Nanobody design against an Actinomycetes DUF2188 domain

This site on the DUF2188 domain-containing protein from Actinomycetes posed a mixed chemical problem. A strand rich in serine and threonine offered hydrogen bonds but little hydrophobic surface, while nonpolar side chains and charged groups lay close by. A binder had to cover the nonpolar parts without leaving polar groups buried and unpaired.

Target sequence: MRGDIETYFEDGRWKNRVEGNDQASSTHLNKEEASADGREMAIVHAVDHITRNRDGTISEHDVYPRGRDPHTGGGVTRAHRR

Starting nanobody: QVQLQESGGGLVQAGGSLRLSCAVSGSISSINIIDWYRQAPGKQRELVASLNRYGSTGYADSVKGRFTITRDNAKNTVYLQMNSLKPEDTAVYYCHAISMGPDWSLPQKEYWGQGTQVTVSS

Co-folded model of the target and the binder:
Amino acid sequence: MRGDIETYFEDGRWKNRVEGNDQASSTHLNKEEASADGREMAIVHAVDHITRNRDGTISEHDVYPRGRDPHTGGGVTRAHRR
Amino acid sequence: QVQLQESGGGLVQAGGSLRLSCAVSGSISSINIIDWYRQAPGKQRELVASLNRYGSTGYADSVKGRFTITRDNAKNTVYLQMNSLKPEDTAVYYCHAISMGPDWSLPQKEYWGQGTQVTVSS
Repeated sequence: MRGDIETYFEDGRWKNRVEGNDQASSTHLNKEEASADGREMAIVHAVDHITRNRDGTISEHDVYPRGRDPHTGGGVTRAHRR
Repeated sequence: QVQLQESGGGLVQAGGSLRLSCAVSGSISSINIIDWYRQAPGKQRELVASLNRYGSTGYADSVKGRFTITRDNAKNTVYLQMNSLKPEDTAVYYCHAISMGPDWSLPQKEYWGQGTQVTVSS
């Protein structure tokens, strides 16, 4: 359901993929380019962006929430008229 | 579809130069990266040089300062200028392209040329 974006290093190249896919969606010359493109896609699609170190551990996890959601507990409590 | 056709290989003496060409045709607007790979007998194929759609380049340590990748957009052709050639540069050189589909969530596609032989004599 969520199409979180993963920026990772594989076969000497920095890549992006939808988390869970075996194949990359894009390949880049360096981490900066890969992460920038991955972040833009995560923003556009309102999903998380996970950046991994060369060893596979997570170096950064950015959350891009959907717009306001009236069902979330994090919303502002509104005053009710009596 | 993308098609890649290499040319410019041949026999050259050590210290010499060659320029390889990779003619690109088909759905070229979707190409994100073009690479040169090489494969010597008995070795794994190795990445030599890369050029992205924005003009940034990358090189293997073994060729830095000797090889230069460039693009001629008018001819849809990518070049590998190889200077100060060594016998260790002897290999089949492959042009390689990576393209993105119309939806980035879909897998990227890779295309390979047939290769061109470079032989550097001592």

Residues are numbered sequentially along each chain, without an antibody numbering scheme. All structures and binding effects were computed, and none has been tested experimentally.

At the start, the nanobody's CDR3 ran along target residues Q23 to T27 and reached a pocket between strand residues I5 and V18 and helix residues M41 and H45. CDR1, CDR2 and the framework met target R13, T27 to L29, and E33. Each variant was made from the best design so far and compared with it.

1. D35N in CDR1, S56N in CDR2 and S105R in CDR3 were together predicted to be deleterious. The salt bridge from position 35 to target R13 became a hydrogen bond, and binder Y37 and L47 lost that arginine, although S50 gained a bond to it. N56 bonded to target E33, while R105, like the serine, only grazed target V18 and N21. No single edit could be blamed, and none was kept.

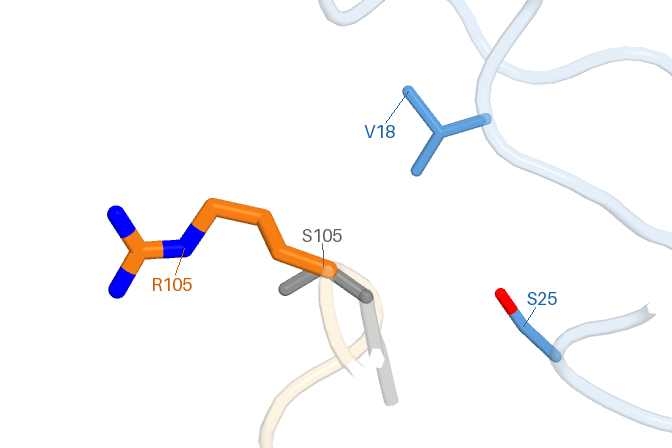
S105R near target V18 and S25, with the old side chain gray, the new one orange and target residues blue. Here and below, any dashes link polar atoms that lie close in one sampled model; only those that persist from model to model count as bonds in the text.

2. Q108L in CDR3 was predicted to bind far worse. The glutamine had lain along target A24 to S26, pairing backbones with A24 and hydrogen-bonding to both the backbone and side chain of T27. Leucine has no polar tip for such bonds, a plausible cause, but the variant could not be placed reliably on the target. Q108 stayed.

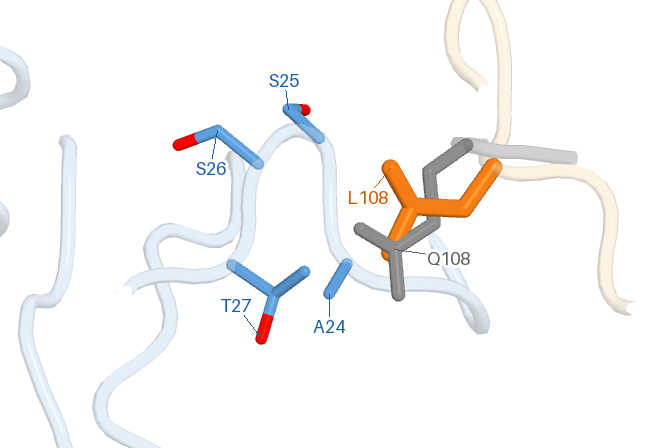
Q108L beside target A24, S25, S26 and T27.

3. W104Y in CDR3 was predicted to be beneficial and was carried forward. Like tryptophan, tyrosine sat against target I5, V18, M41 and H45 and held a backbone hydrogen bond to S25. It traded a hydrogen bond with target H45 for one with the backbone of G3, suggesting that a ring tipped with a hydroxyl suited this pocket better.

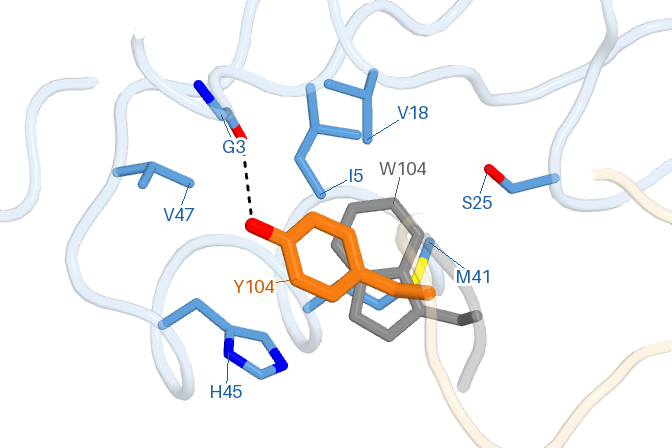
W104Y among target G3, I5, V18, M41 and H45.

4. S105W, at the next CDR3 position, was also predicted to improve binding. Serine had made little contact, whereas the broad indole rested against target M1 and R2, probably covering nonpolar surface that had gone unused. Binder L106 also gained a backbone hydrogen bond to target S25. This became the best design so far.

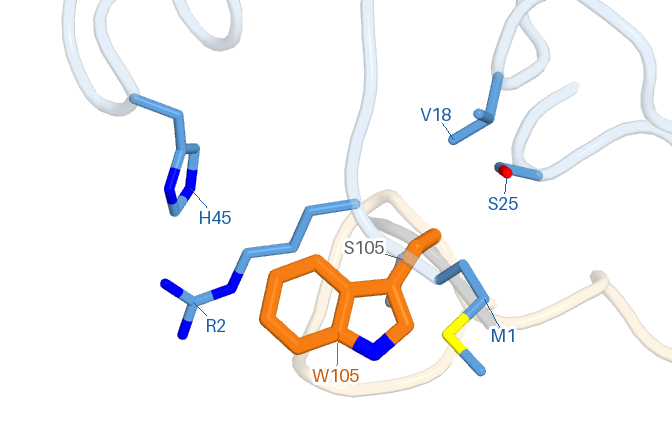
S105W with target M1, R2, V18 and S25.

5. The combination of S50F in CDR2 with Y104N and Q108L in CDR3 was predicted to be strongly deleterious. No dependable binding geometry emerged. The edits added bulk near target R13 and L29, removed the pocket's aromatic ring and took away the amide that bonded to target T27. Q108L had been damaging alone, so the other edits could not be judged, and all were discarded.

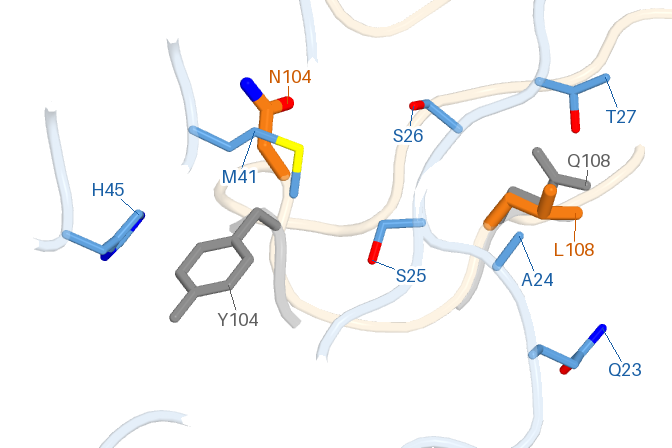
Y104N and Q108L with target A24 to T27, M41 and H45.

6. With S56M in CDR2 and Y104G and L106F in CDR3, the nanobody was predicted to bind much worse. Glycine left the pocket essentially empty, the likeliest cause, though it was not isolated. F106 kept the backbone bond to target S25, M56 reached target L29, and binder R53 formed a salt bridge with target D37, but binder Y37 and L47 lost target R13. The variant was dropped.

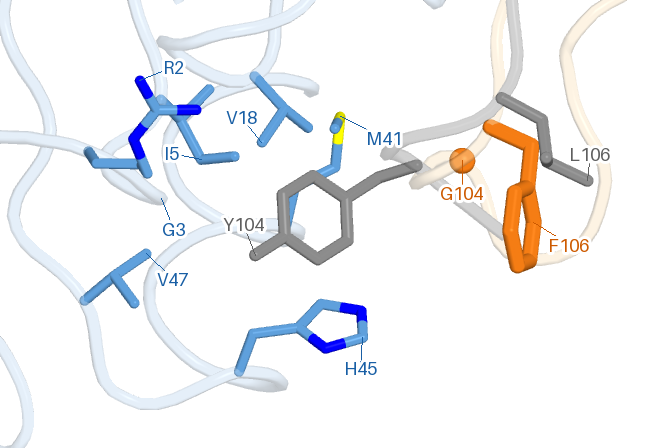
Y104G and L106F near target I5, V18, M41 and H45.

7. D35N alone, in CDR1, was predicted to be highly deleterious and was not kept. Aspartate had paired its negative charge with target R13, which the neutral asparagine scarcely reached in this model. Binder I33 also came away from target T27 and H28, so the penalty may have reflected a wider loosening of CDR1.

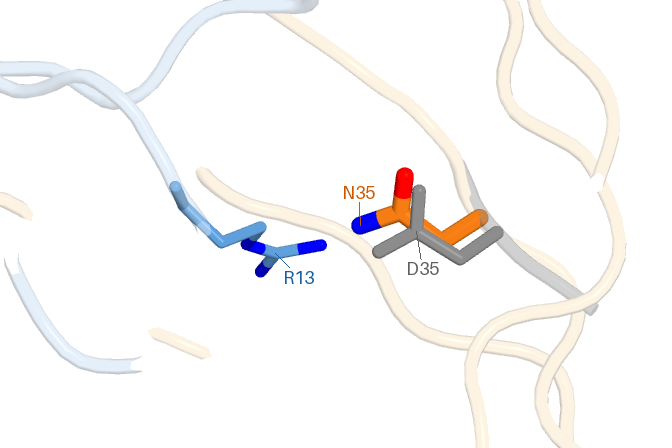
D35N opposite target R13.

8. Y104W, which returned tryptophan to the pocket, was predicted to bind far worse. The hydrogen bond to target H45 came back, but the bond to target G3 and a contact with R2, present since the S105W edit, were lost. Binder Y37 also lost its bond to target R13, while W105 gained a backbone bond to target N21. Tyrosine was retained.

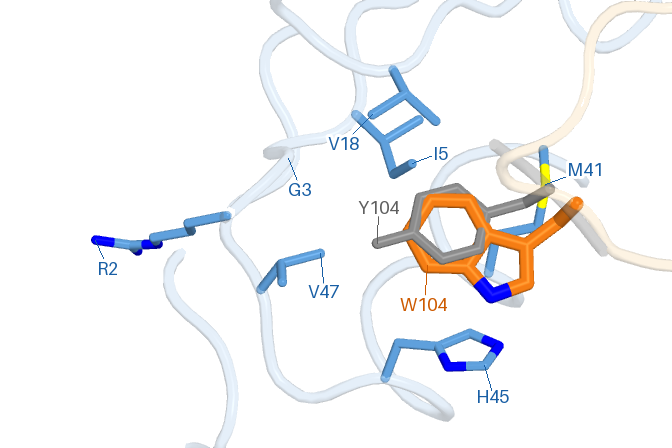
Y104W among target R2, G3, I5, V18, M41 and H45.

9. I33L in CDR1, T57N in CDR2 and L106T in CDR3 were jointly predicted to be beneficial, and all were carried forward. L33 kept contact with target T27 and exchanged H28 for L29, a natural nonpolar partner. Binder S50 gained a hydrogen bond to target R13. Position 57 remained at the margin, and T106 lost the backbone bond to target S25. The gain could not be assigned to any one edit.

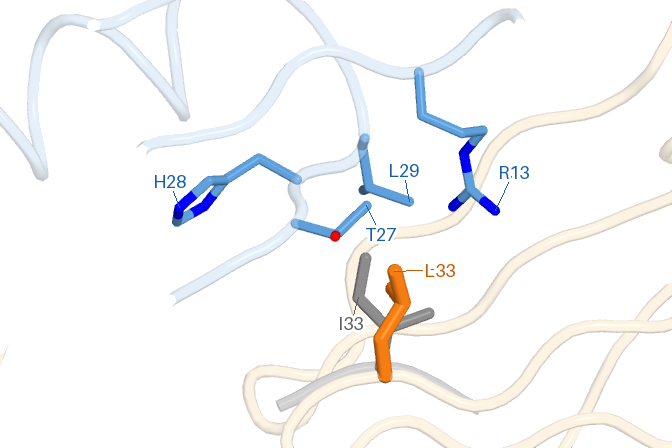
I33L with target R13, T27, H28 and L29.

10. Y104W, repeated on this new background, was again predicted to be deleterious, though less severely. Tryptophan bonded to target H45 and touched G3 without hydrogen-bonding to it, and both binder positions 104 and 105 lost contact with target R2. Tyrosine stayed, its apparent advantage again coinciding with the bond to the target's backbone.

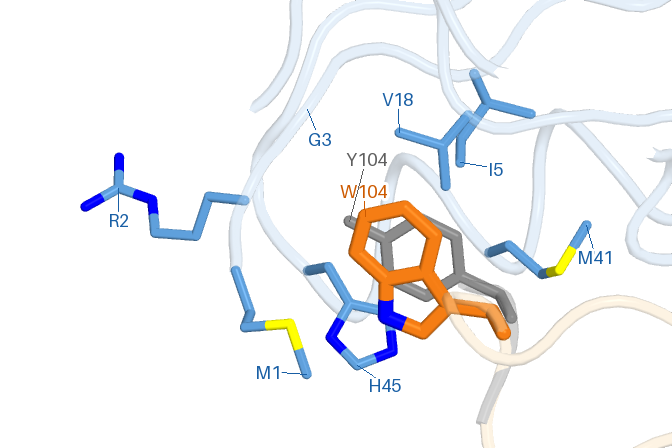
Y104W with target M1, R2, G3, M41 and H45.

11. For Q108V in CDR3, the prediction was much worse binding. Valine preserved the backbone pairing with target A24 and the contacts along A24 to S26, but lost the hydrogen bonds to T27. This suggested that covering the strand was not enough and that glutamine's amide mattered. The edit was rejected.

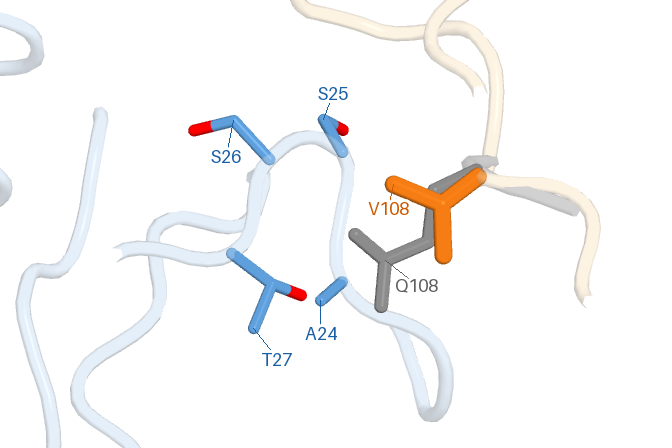
Q108V alongside target A24, S25, S26 and T27.

12. The CDR3 edits I98L, Y104L and Q108N were together predicted to be strongly deleterious. L98 still touched target T27, but L104 kept only M41 among the pocket residues. N108, a methylene shorter than glutamine, bonded to the backbone of target S25 and no longer reached T27. Binder W105 shifted from target M1 toward V18 and H45. The changes at either 104 or 108 could explain the result, and none of the edits was kept.

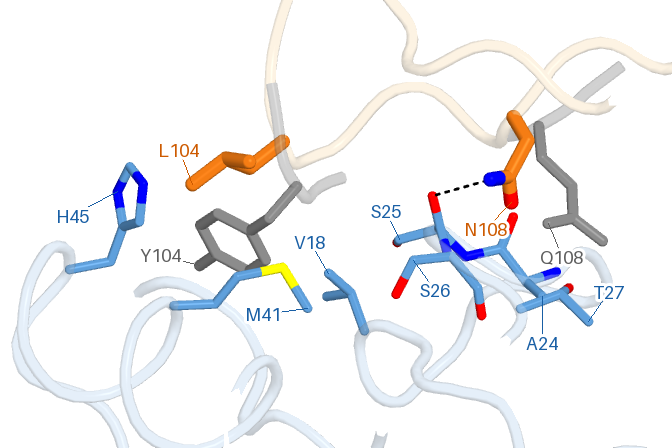
Y104L and Q108N with target V18, A24 to T27, M41 and H45.

13. The Y104E variant was predicted to bind far worse and was set aside. Glutamate touched target M41 and hydrogen-bonded to H45, but gave up R2, G3, I5 and V18, while binder W105 left target M1 and R2. A flexible, charged side chain was probably a poor substitute for a ring in this largely nonpolar pocket.

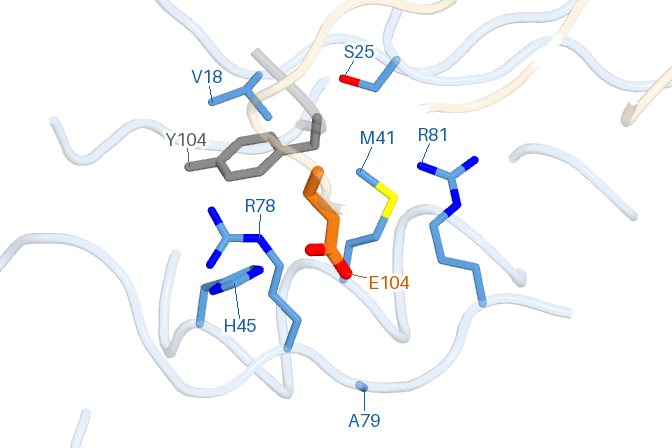
Y104E near target V18, S25, M41 and H45.

14. L33F in CDR1 was predicted to carry a large binding penalty. Phenylalanine added target H28 to leucine's contacts with T27 and L29, but binder N52 lost both target L29 and its hydrogen bond to E33. CDR3 contacts shifted too, with binder Y104 leaving target R2. The larger ring may have disturbed the neighboring loops, and leucine was kept.

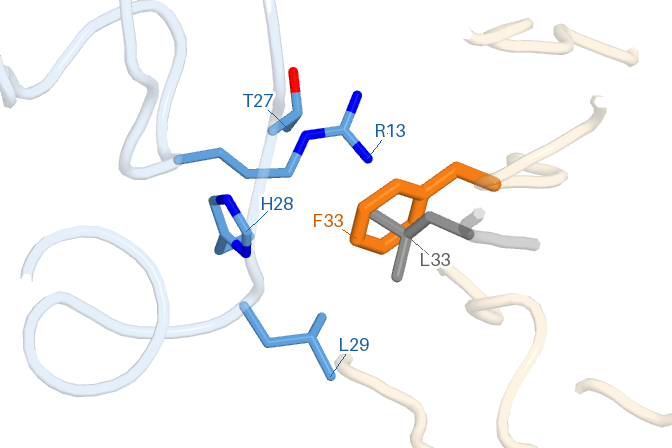
L33F against target T27, H28 and L29.

15. G58V in CDR2 was predicted to be neutral. Valine made a nonpolar contact with target L29, which glycine had only skimmed, but this brought no clear advantage and was not adopted.

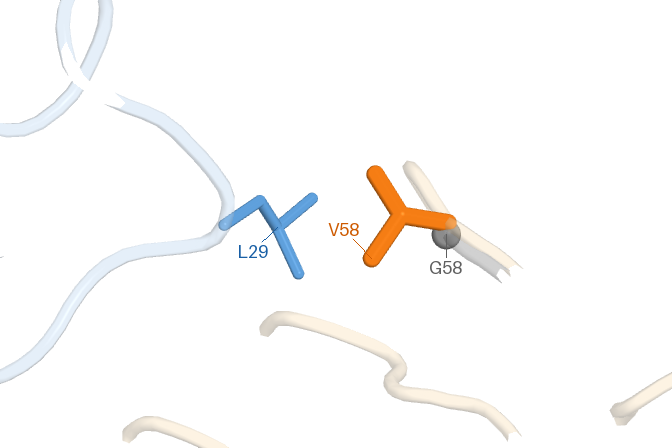
G58V next to target L29.

16. G58N likewise left predicted binding about the same. Asparagine, like glycine, hardly met target L29. Position 58 appeared to be peripheral, tolerating both a polar and a nonpolar replacement, and glycine remained.

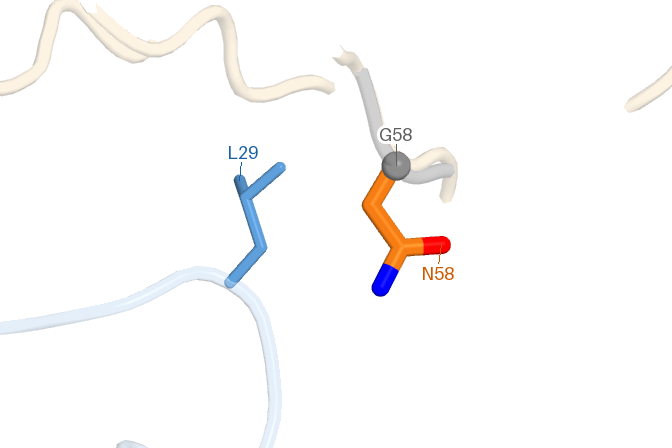
G58N next to target L29.

17. D35N, tried on the current background, was predicted to be neutral. Asparagine replaced the salt bridge to target R13 with a hydrogen bond, and binder Y37 lost its own bond to R13. Unlike in variant 7, binder position 33, now leucine, held its contacts. The need for the charge therefore seemed to depend on context, although the contacts did not establish why. D35 was retained.

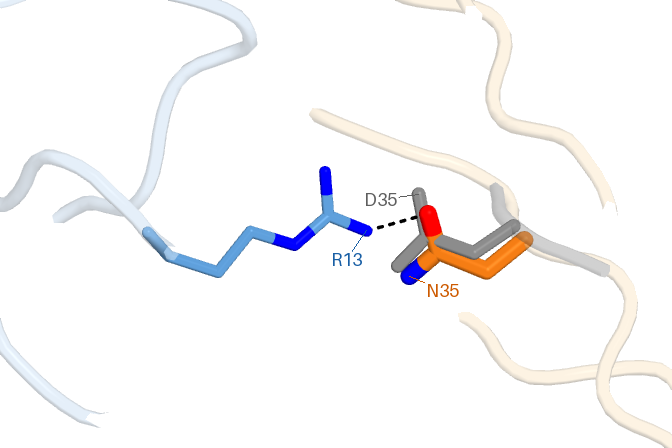
D35N facing target R13.

The best design overall was variant 9, which carried I33L, T57N, W104Y, S105W and L106T. It was predicted to bind far better than the starting nanobody, and its interface was modeled with confidence.

Final nanobody: QVQLQESGGGLVQAGGSLRLSCAVSGSISSINLIDWYRQAPGKQRELVASLNRYGSNGYADSVKGRFTITRDNAKNTVYLQMNSLKPEDTAVYYCHAISMGPDYWTPQKEYWGQGTQVTVSS

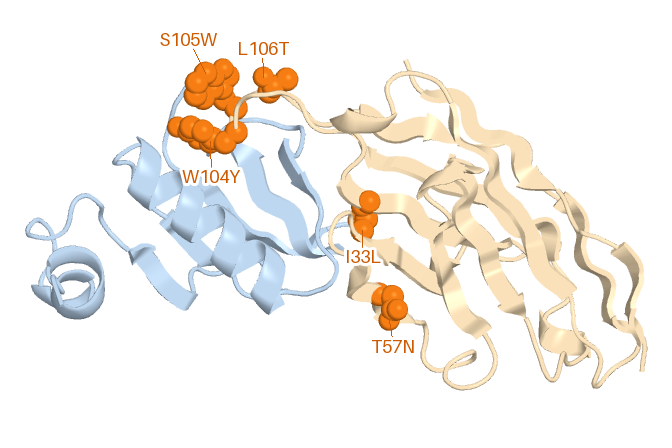
The whole final complex, with the target pale blue, the binder pale orange and side chains that differ from the start as orange spheres.

The predictions favored an interface built around binder positions 104 and 108. At 104 they favored tyrosine, filling the pocket of target I5, V18, M41 and H45 while bonding to the backbone of G3. Tryptophan and glutamate fared worse there, as did combinations containing glycine, asparagine or leucine. At 108 they favored glutamine, long and polar enough to bond to target T27, over leucine or valine. Tryptophan at 105 added useful cover over target M1 and R2.

Elsewhere, the models favored a medium aliphatic side chain at binder position 33, with room for binder N52 to reach target L29 and E33. Aspartate at 35 was the safer partner for target R13, supported by binder Y37, L47 and S50, although asparagine was tolerated in the final background. Position 58 offered no evident gain. The changes to avoid, on these predictions, were emptying the pocket or putting a negative charge in it, removing the amide at 108, and crowding position 33 with an aromatic ring.